Target, a NIPSNAP family protein from Shouchella clausii: MPIYEVVSGQVILSKRQEFFRLHSEILLPIMKEIKIRPKLMMFTEIGWYGRFIDVYTYENLTDYESKTNILLAHPEIESYYQKIGEAVMGSIQIEIMRDLPYASDWVNNNEREN

Starting nanobody, numbered sequentially along the chain: EVQLQASGGGLVQAGGSLRLSCAASGRILPSATMAWFRQAPGKEREFVTAIAKRFGFTSYTDSVKGRFTISRDNAKNTVYLEMNSLKPEDTAVYYCATVNGLNQDLLYYEGIYDYWGQGTQVTVSS

This is the structural model for those sequences.
Amino acid sequence: MPIYEVVSGQVILSKRQEFFRLHSEILLPIMKEIKIRPKLMMFTEIGWYGRFIDVYTYENLTDYESKTNILLAHPEIESYYQKIGEAVMGSIQIEIMRDLPYASDWVNNNEREN
Amino acid sequence: EVQLQASGGGLVQAGGSLRLSCAASGRILPSATMAWFRQAPGKEREFVTAIAKRFGFTSYTDSVKGRFTISRDNAKNTVYLEMNSLKPEDTAVYYCATVNGLNQDLLYYEGIYDYWGQGTQVTVSS
């Protein structure tokens, strides 16, 4: 059963373009090489402006550990996280979540293979 | 199951230094937060510092900023607390704790941590 790493937080609004650039130019290319799959990457349209939510999907906890340990060992990752830390004002959360069994038929039917 | 072993405590004179270690065994995920709390005699256990395994992000209670440094060795699943310029007020049992996640807003809250070590005594004499 797949699991999801959900990373969320609050961006410093004056630094949001740098936040977007660091994700698009540094983080995501590394994740593509490692085959970490973003499911959703979202930023507030209306509401508490500056909130981001990134959801990555993995086959299981072992897959998560393996790929994330490779990510953490990448030579650019410490510098990337230090720079991202300067663009985020706080409220960082990391959660490991699963699909709710009662919702599976409602949520993901269009993405299932026949 | 995760097991935590805190070590490195002892008796030291005011102004001295100690290095605490917290070694973890069991399944510590890259998402983990590891923290130090302390409890002085007759007082409630209080947050000292925390580090996120994935980011190296750190947080400190105000009374230890500039004197204490938390660090991690992800290969050994171990965190360290370097304590410098120790004061008699730092006398306490120091506990390490962990959770396989991060909530930056609730780091000080004991209830978010699933696993706790036995603690190590630090005594600072004047």

All structures and outcomes here were computed by a model, and none has been tested experimentally.

## Design 1

Binder Arg54 to Gln was combined with Leu102 to Gly. In CDR2, Arg54 formed a salt bridge with target Glu5 and lay against Ile94. In CDR3, Leu102 rested on target Ile92 and Ile94 and shared a backbone hydrogen bond with the latter.

Predicted affinity fell sharply, and no reliable complex emerged. Losing the charge, the hydrophobic side chain or both could have been responsible.

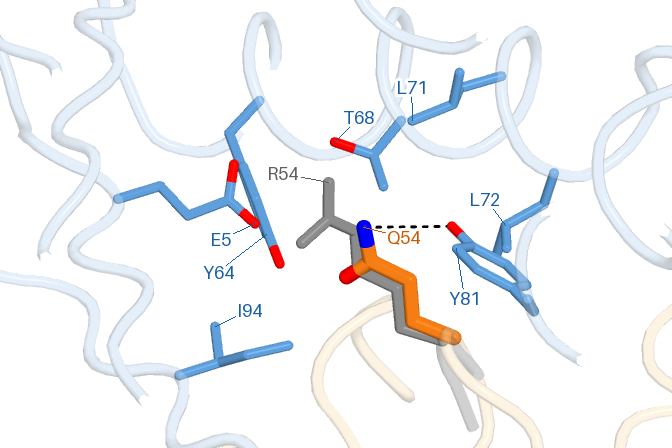
Arg54 to Gln near target Glu5 and Ile94, with the old side chain gray, the new one orange and target residues blue. Each close-up shows one of several predicted models, with close polar atoms joined by dashes; the text counts only contacts that most of the models share.

## Design 2

The mutations were binder Ser31 to His and Gly101 to Ala. Ser31, in CDR1, touched target Ile94 and made a backbone hydrogen bond to Tyr64, while Gly101, in CDR3, only grazed Ile94.

The pair was expected to reduce affinity greatly, and the binder's placement became uncertain. Both mutations added bulk near target Ile94, where room may have been limited.

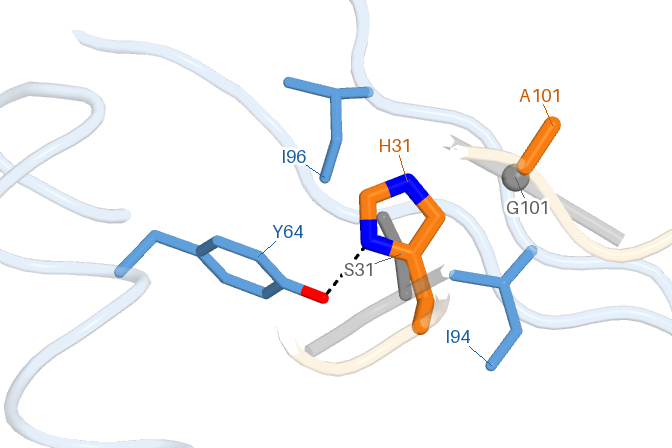
Ser31 to His and Gly101 to Ala beside target Tyr64, Ile94 and Ile96.

## Design 3

This design changed binder Ser31 to Asp, Leu102 to Ile and Asn103 to Arg. The first two met target Ile94, and Asn103 lay against neighboring Gln93 on the same strand.

A large fall in predicted affinity followed, with no dependable model of the complex. Aspartate may have put a charge on a nonpolar surface, although the other mutations could also have contributed.

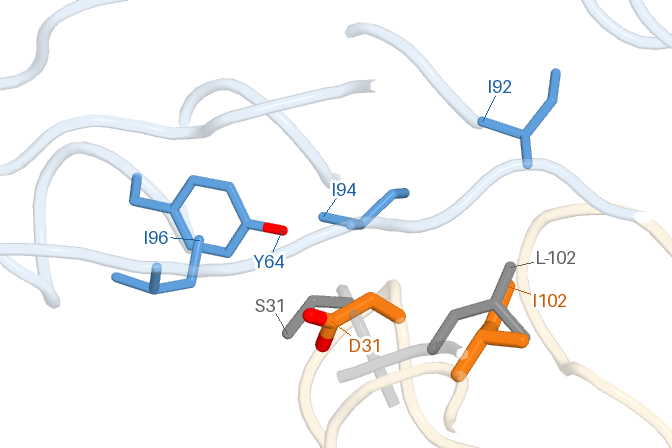
Ser31 to Asp and Leu102 to Ile with target Tyr64, Ile92, Ile94 and Ile96.

## Design 4

Binder Ser31 to Asn was paired with Leu102 to Phe. The serine had contacted target Tyr64 and Ile94, and the leucine Ile92 and Ile94.

Predicted affinity dropped steeply, and the binder found no convincing position. Every design that enlarged Ser31 had fared this way, suggesting a tight space, though that mutation never came alone.

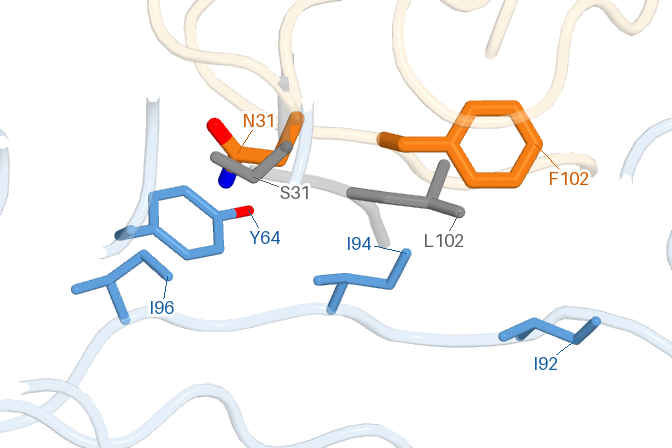
Leu102 to Phe and Ser31 to Asn around target Tyr64, Ile92 and Ile94.

## Design 5

Binder Arg27 to Asn came with Lys53 to Tyr. From CDR1, Arg27 reached a target helix, touching Leu61, hydrogen bonding to Thr62 and forming a salt bridge with Glu65. Lys53, in CDR2, just brushed target Leu72.

These mutations were expected to reduce affinity severely and left the binding mode unresolved. Asparagine may have been too short to reach the helix, or the tyrosine ring may have crowded it.

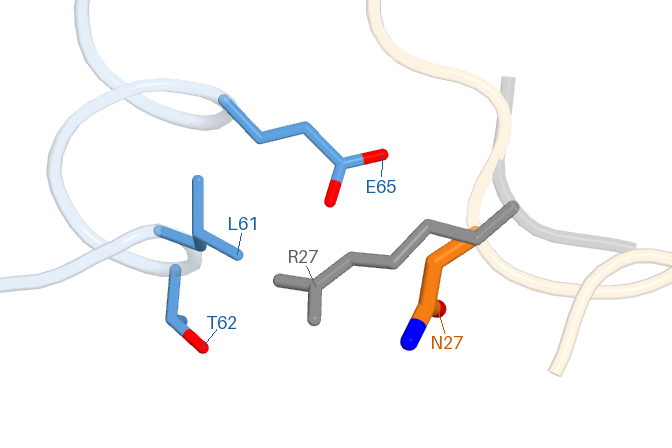
Arg27 to Asn facing target Leu61, Thr62 and Glu65.

## Design 6

The binder mutations were Arg27 to Asn, Arg54 to Ile and Phe55 to Leu. The arginines had paired with target Glu65 and Glu5, respectively. Phe55, in CDR2, sat among target Val7, Tyr81, Ile92 and Ile94.

Predicted affinity fell far below the starting level, with no trustworthy complex. Giving up those charge pairs while shrinking a side chain in the hydrophobic patch probably removed too much support.

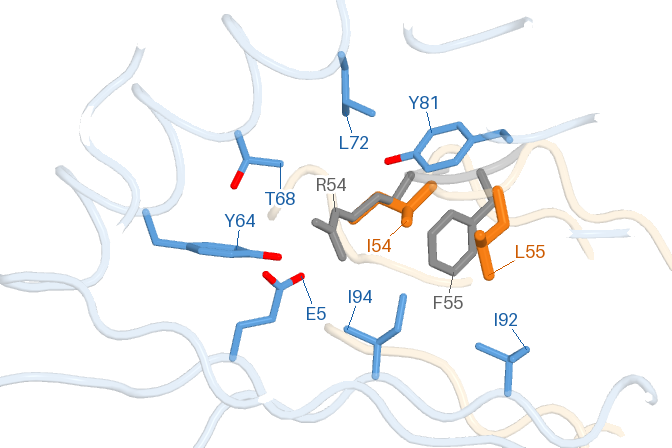
Arg54 to Ile and Phe55 to Leu among target Glu5, Tyr81, Ile92 and Ile94.

## Design 7

The only mutation was binder Phe57 to Trp, at a CDR2 position that had no consistent contact with the target.

Predicted affinity rose, and this design became the template. Trp57 hydrogen bonded to the backbone of target Tyr81 and settled against Ile84, Gly85 and Ile92. Binder Leu29 also gained contact with target Leu61. The larger indole ring probably reached surface that phenylalanine could not, while supplying an NH donor that phenylalanine lacks.

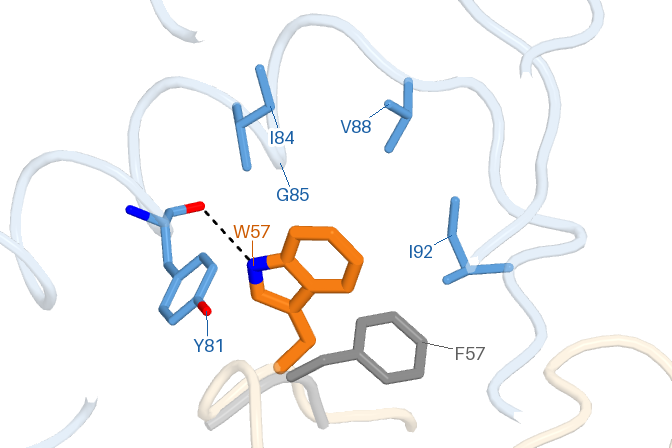
Phe57 to Trp beside target Tyr81, Ile84, Gly85 and Ile92.

## Design 8

On the Trp57 template, the binder mutations were Arg54 to Ala, Phe55 to Tyr and Leu102 to Ile. Arg54 paired with target Glu5, hydrogen bonded to Tyr81 and touched Ile94. Phe55 and Leu102 both covered target Ile92 and Ile94, with Phe55 also meeting Tyr81.

The combination was expected to reduce affinity greatly, and no credible arrangement was obtained. Removing the charge at 54 was again a plausible cause, as was placing a hydroxyl in the hydrophobic patch.

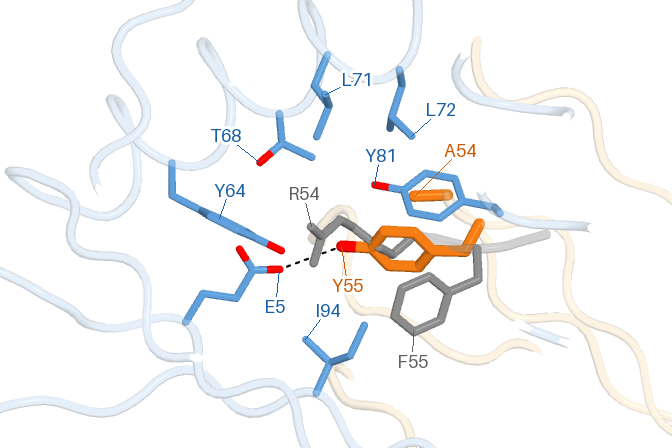
Arg54 to Ala and Phe55 to Tyr near target Glu5, Tyr81 and Ile94.

## Design 9

Binder Arg54 to Lys was made together with Leu102 to Phe. The arginine had engaged target Glu5, Tyr81 and Ile94, and the leucine Ile92 and Ile94.

Predicted affinity rose, and both mutations entered the template. Lys54 kept the Glu5 salt bridge and, though it lost the hydrogen bond to Tyr81, lay against target Thr68, Leu72, Tyr81 and Ile94. Phe102 retained leucine's contacts and added target Gln93. A slimmer cation and a broader ring may each have fitted more snugly, but their contributions could not be separated. That Phe102 was accepted here cast more suspicion on Asn31 in design 4.

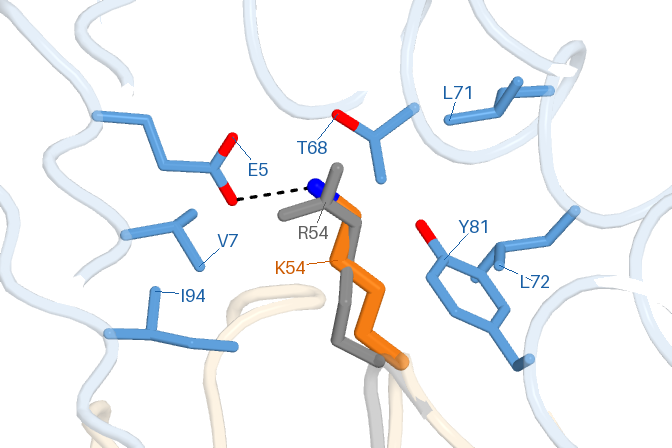
Arg54 to Lys surrounded by target Glu5, Thr68, Leu72, Tyr81 and Ile94.

## Design 10

This design combined binder Arg27 to Phe, Pro30 to Gly and Trp57 to Asn. Arg27 and Pro30 lay along a target helix, the proline touching Tyr64, Glu65 and Thr68. Trp57 contacted target Tyr81, Ile84, Gly85, Val88 and Ile92.

The fall in predicted affinity was large. Phe27 kept only target Leu61, Gly30 skimmed the helix, and Asn57 hardly reached Ile92. New contacts elsewhere, including a salt bridge from binder framework Arg72 to target Glu78, did not compensate. Lost packing in both loops was the likely cause, perhaps worsened by glycine's flexibility.

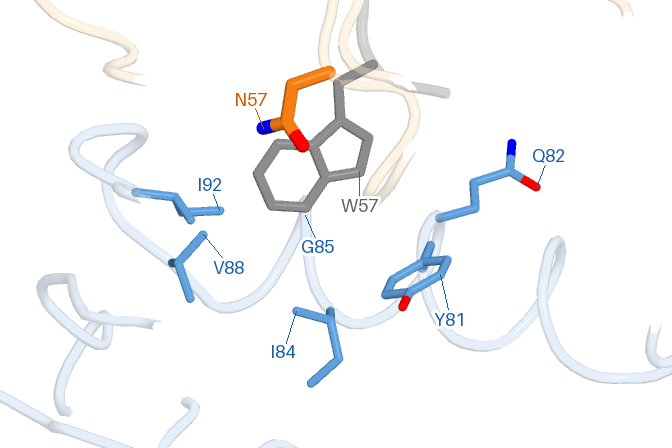
Trp57 to Asn with target Tyr81, Ile84, Gly85, Val88 and Ile92.

## Design 11

The binder mutations were Arg27 to Tyr, Gly101 to Ala and Asp105 to Glu. Arg27 engaged target Leu61, Thr62 and Glu65, Gly101 grazed Ile94, and Asp105, in CDR3, hydrogen bonded to Ser91.

Predicted affinity held about level, and the template stayed. Tyr27 lost the Thr62 and Glu65 interactions but lay against target Leu61 and hydrogen bonded to its backbone, possibly a fair exchange. Glu105 touched target Ser91 without a hydrogen bond. Ala101 still only grazed Ile94, and its acceptance made His31 the likelier problem in design 2.

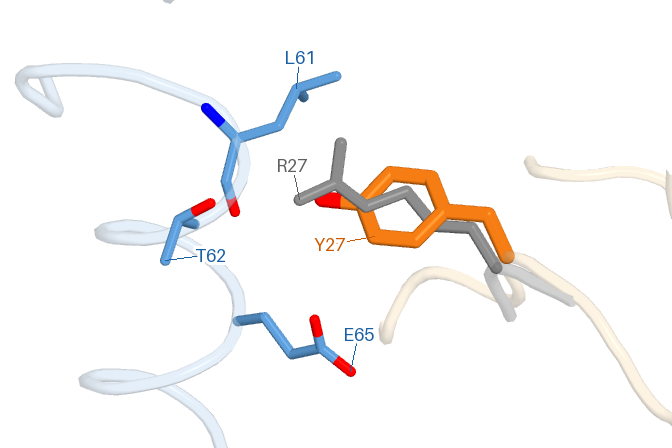
Arg27 to Tyr next to target Leu61, Thr62 and Glu65.

## Design 12

Within the binder's CDR3, the mutations were Asn103 to Gln, Leu106 to Arg and Gly111 to Ser. Asn103 touched target Gln93, while the other two had no lasting target contact.

The set was expected to enhance affinity, and all three were carried forward. Gln103 still met target Gln93, and Arg106 and Ser111 made no steady contact. Binder Gln104 regained contact with target Ser91, while Asp105 lost its hydrogen bond to it. These small shifts did not explain the gain.

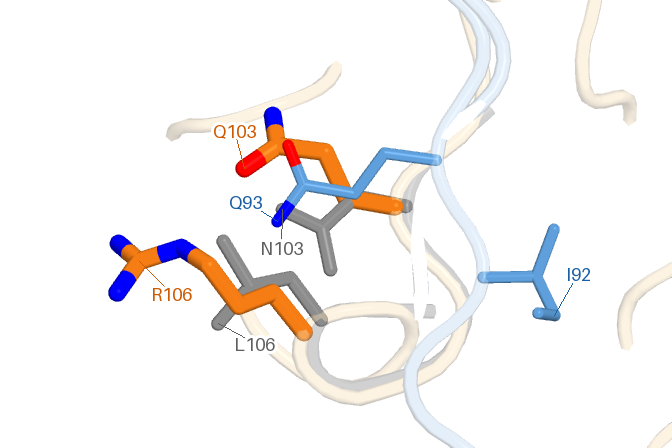
Asn103 to Gln and Leu106 to Arg, shown with target Ile92 and Gln93.

## Design 13

Binder Phe102 to Tyr added a hydroxyl to the ring that covered target Ile92 and Ile94.

Predicted affinity was essentially unchanged, so phenylalanine was retained. Tyr102 kept the same packing and the backbone hydrogen bond with target Ile94. The hydroxyl apparently found no partner and caused little harm.

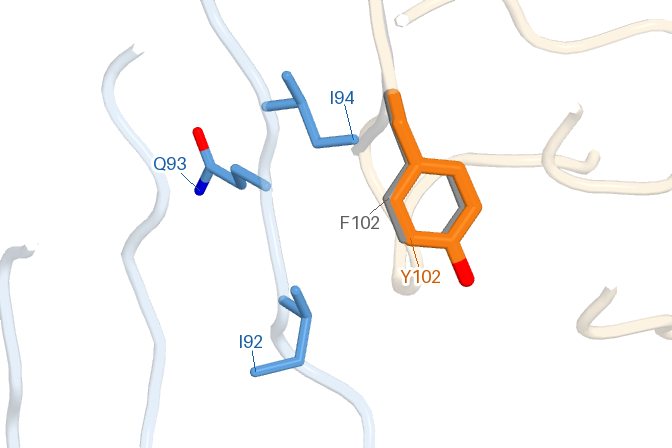
Phe102 to Tyr against target Ile92, Gln93 and Ile94.

## Design 14

Binder Gln104 to Ser shortened a CDR3 residue lying along the target loop at Gly90, Ser91 and Ile92. The glutamine hydrogen bonded to the backbone of Ser91 and Ile92, and its own backbone paired with Ile92.

Predicted affinity fell, and the mutation was dropped. Ser104 preserved the hydrogen bonds but lost the packing against target Gly90 and Ser91, and binder Asp105 also lost touch with Ser91. Glutamine's length therefore seemed to matter along with its polarity.

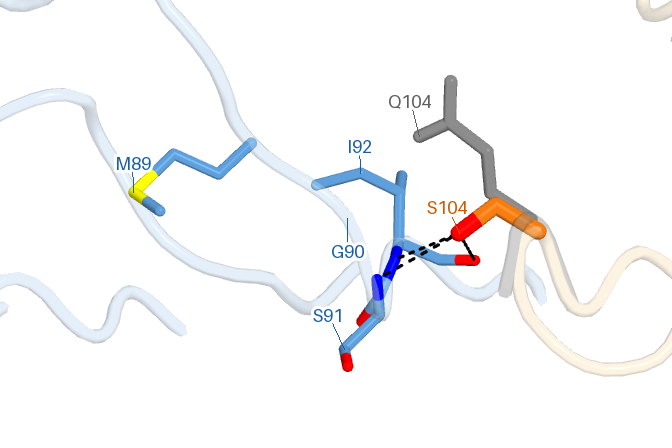
Gln104 to Ser along target Gly90, Ser91 and Ile92.

## Design 15

Binder Asp105 to Glu, this time alone, lengthened a side chain that rested on target Ser91.

The mutation was expected to leave affinity much as it was, and the template kept aspartate. Glu105 made the same contact, suggesting that length mattered little between these acidic residues.

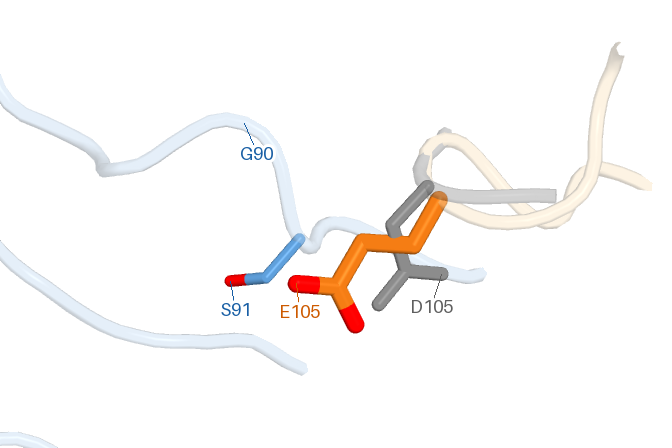
Asp105 to Glu near target Gly90 and Ser91.

## Design 16

Binder Lys54 to Arg accompanied Gln104 to Trp. Lys54 paired with target Glu5 and touched Thr68, Leu72, Tyr81 and Ile94, while Gln104 followed the target loop from Gly90 to Ile92.

Predicted affinity fell sharply, and neither mutation was kept. Arg54 held the salt bridge and hydrogen bonded to target Tyr81 but lost Thr68 and Ile94. Trp104 kept the backbone pairing with target Ile92 and hydrogen bonded to the Gly90 backbone, but lost the packing on Ile92 and glutamine's side-chain bonds. Because arginine had served in earlier templates, tryptophan was the stronger suspect, though both may have contributed.

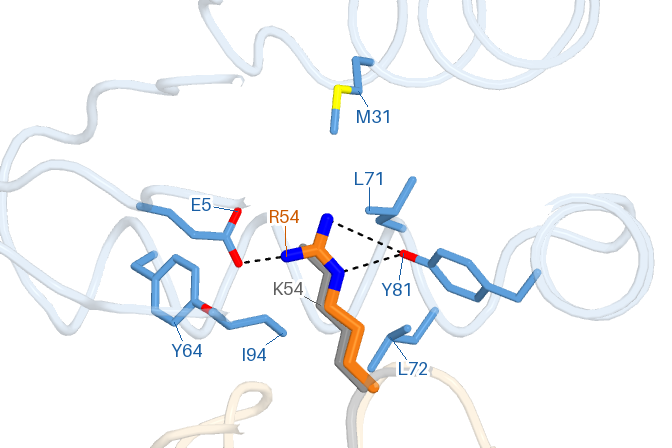
Lys54 to Arg among target Glu5, Leu72, Tyr81 and Ile94.

## What the predictions favor

Design 12 was the best overall, with predicted affinity far above the start. It carried Arg54 to Lys, Phe57 to Trp, Leu102 to Phe, Asn103 to Gln, Leu106 to Arg and Gly111 to Ser.

Final sequence: EVQLQASGGGLVQAGGSLRLSCAASGRILPSATMAWFRQAPGKEREFVTAIAKKFGWTSYTDSVKGRFTISRDNAKNTVYLEMNSLKPEDTAVYYCATVNGFQQDRLYYESIYDYWGQGTQVTVSS

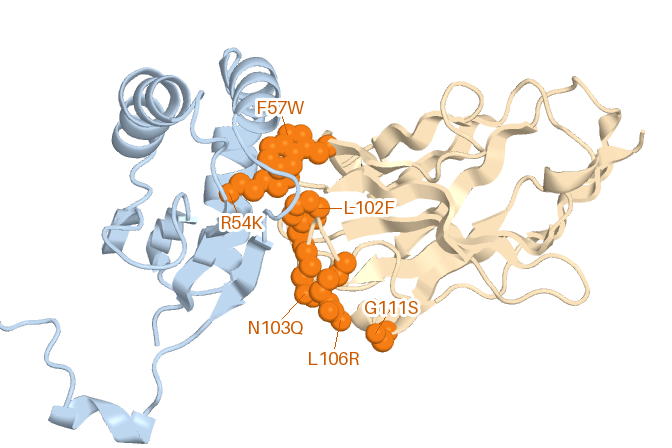
The final complex, with the target pale blue, the binder pale orange and side chains that differ from the start as orange spheres.

The predictions favored covering the target's hydrophobic patch around Tyr81, Ile92 and Ile94 with aromatic binder residues: Phe55, Phe or Tyr at 102, and Trp57. Tryptophan, which also hydrogen bonded to the target Tyr81 backbone, gave the only gain traceable to a single mutation. Beside this patch, target Glu5 appeared to want a positive partner at binder position 54, where the best design had lysine.

CDR3 held the target's Ile92 and Ile94 through backbone hydrogen bonds, and glutamine at binder position 104 best combined polar bonds with packing along the adjoining loop. On the target helix from Leu61 to Thr68, the favored designs kept binder Leu29 and Pro30, with Arg27 or, in one combination, an apparently comparable tyrosine. Binder position 105 accepted either acidic residue.

The predictions argued against shortening Gln104. From combined mutations only, they also cautioned against tryptophan at 104, enlarging Ser31, neutralizing position 54, replacing Phe55, or putting smaller residues at 27, 30 and 57.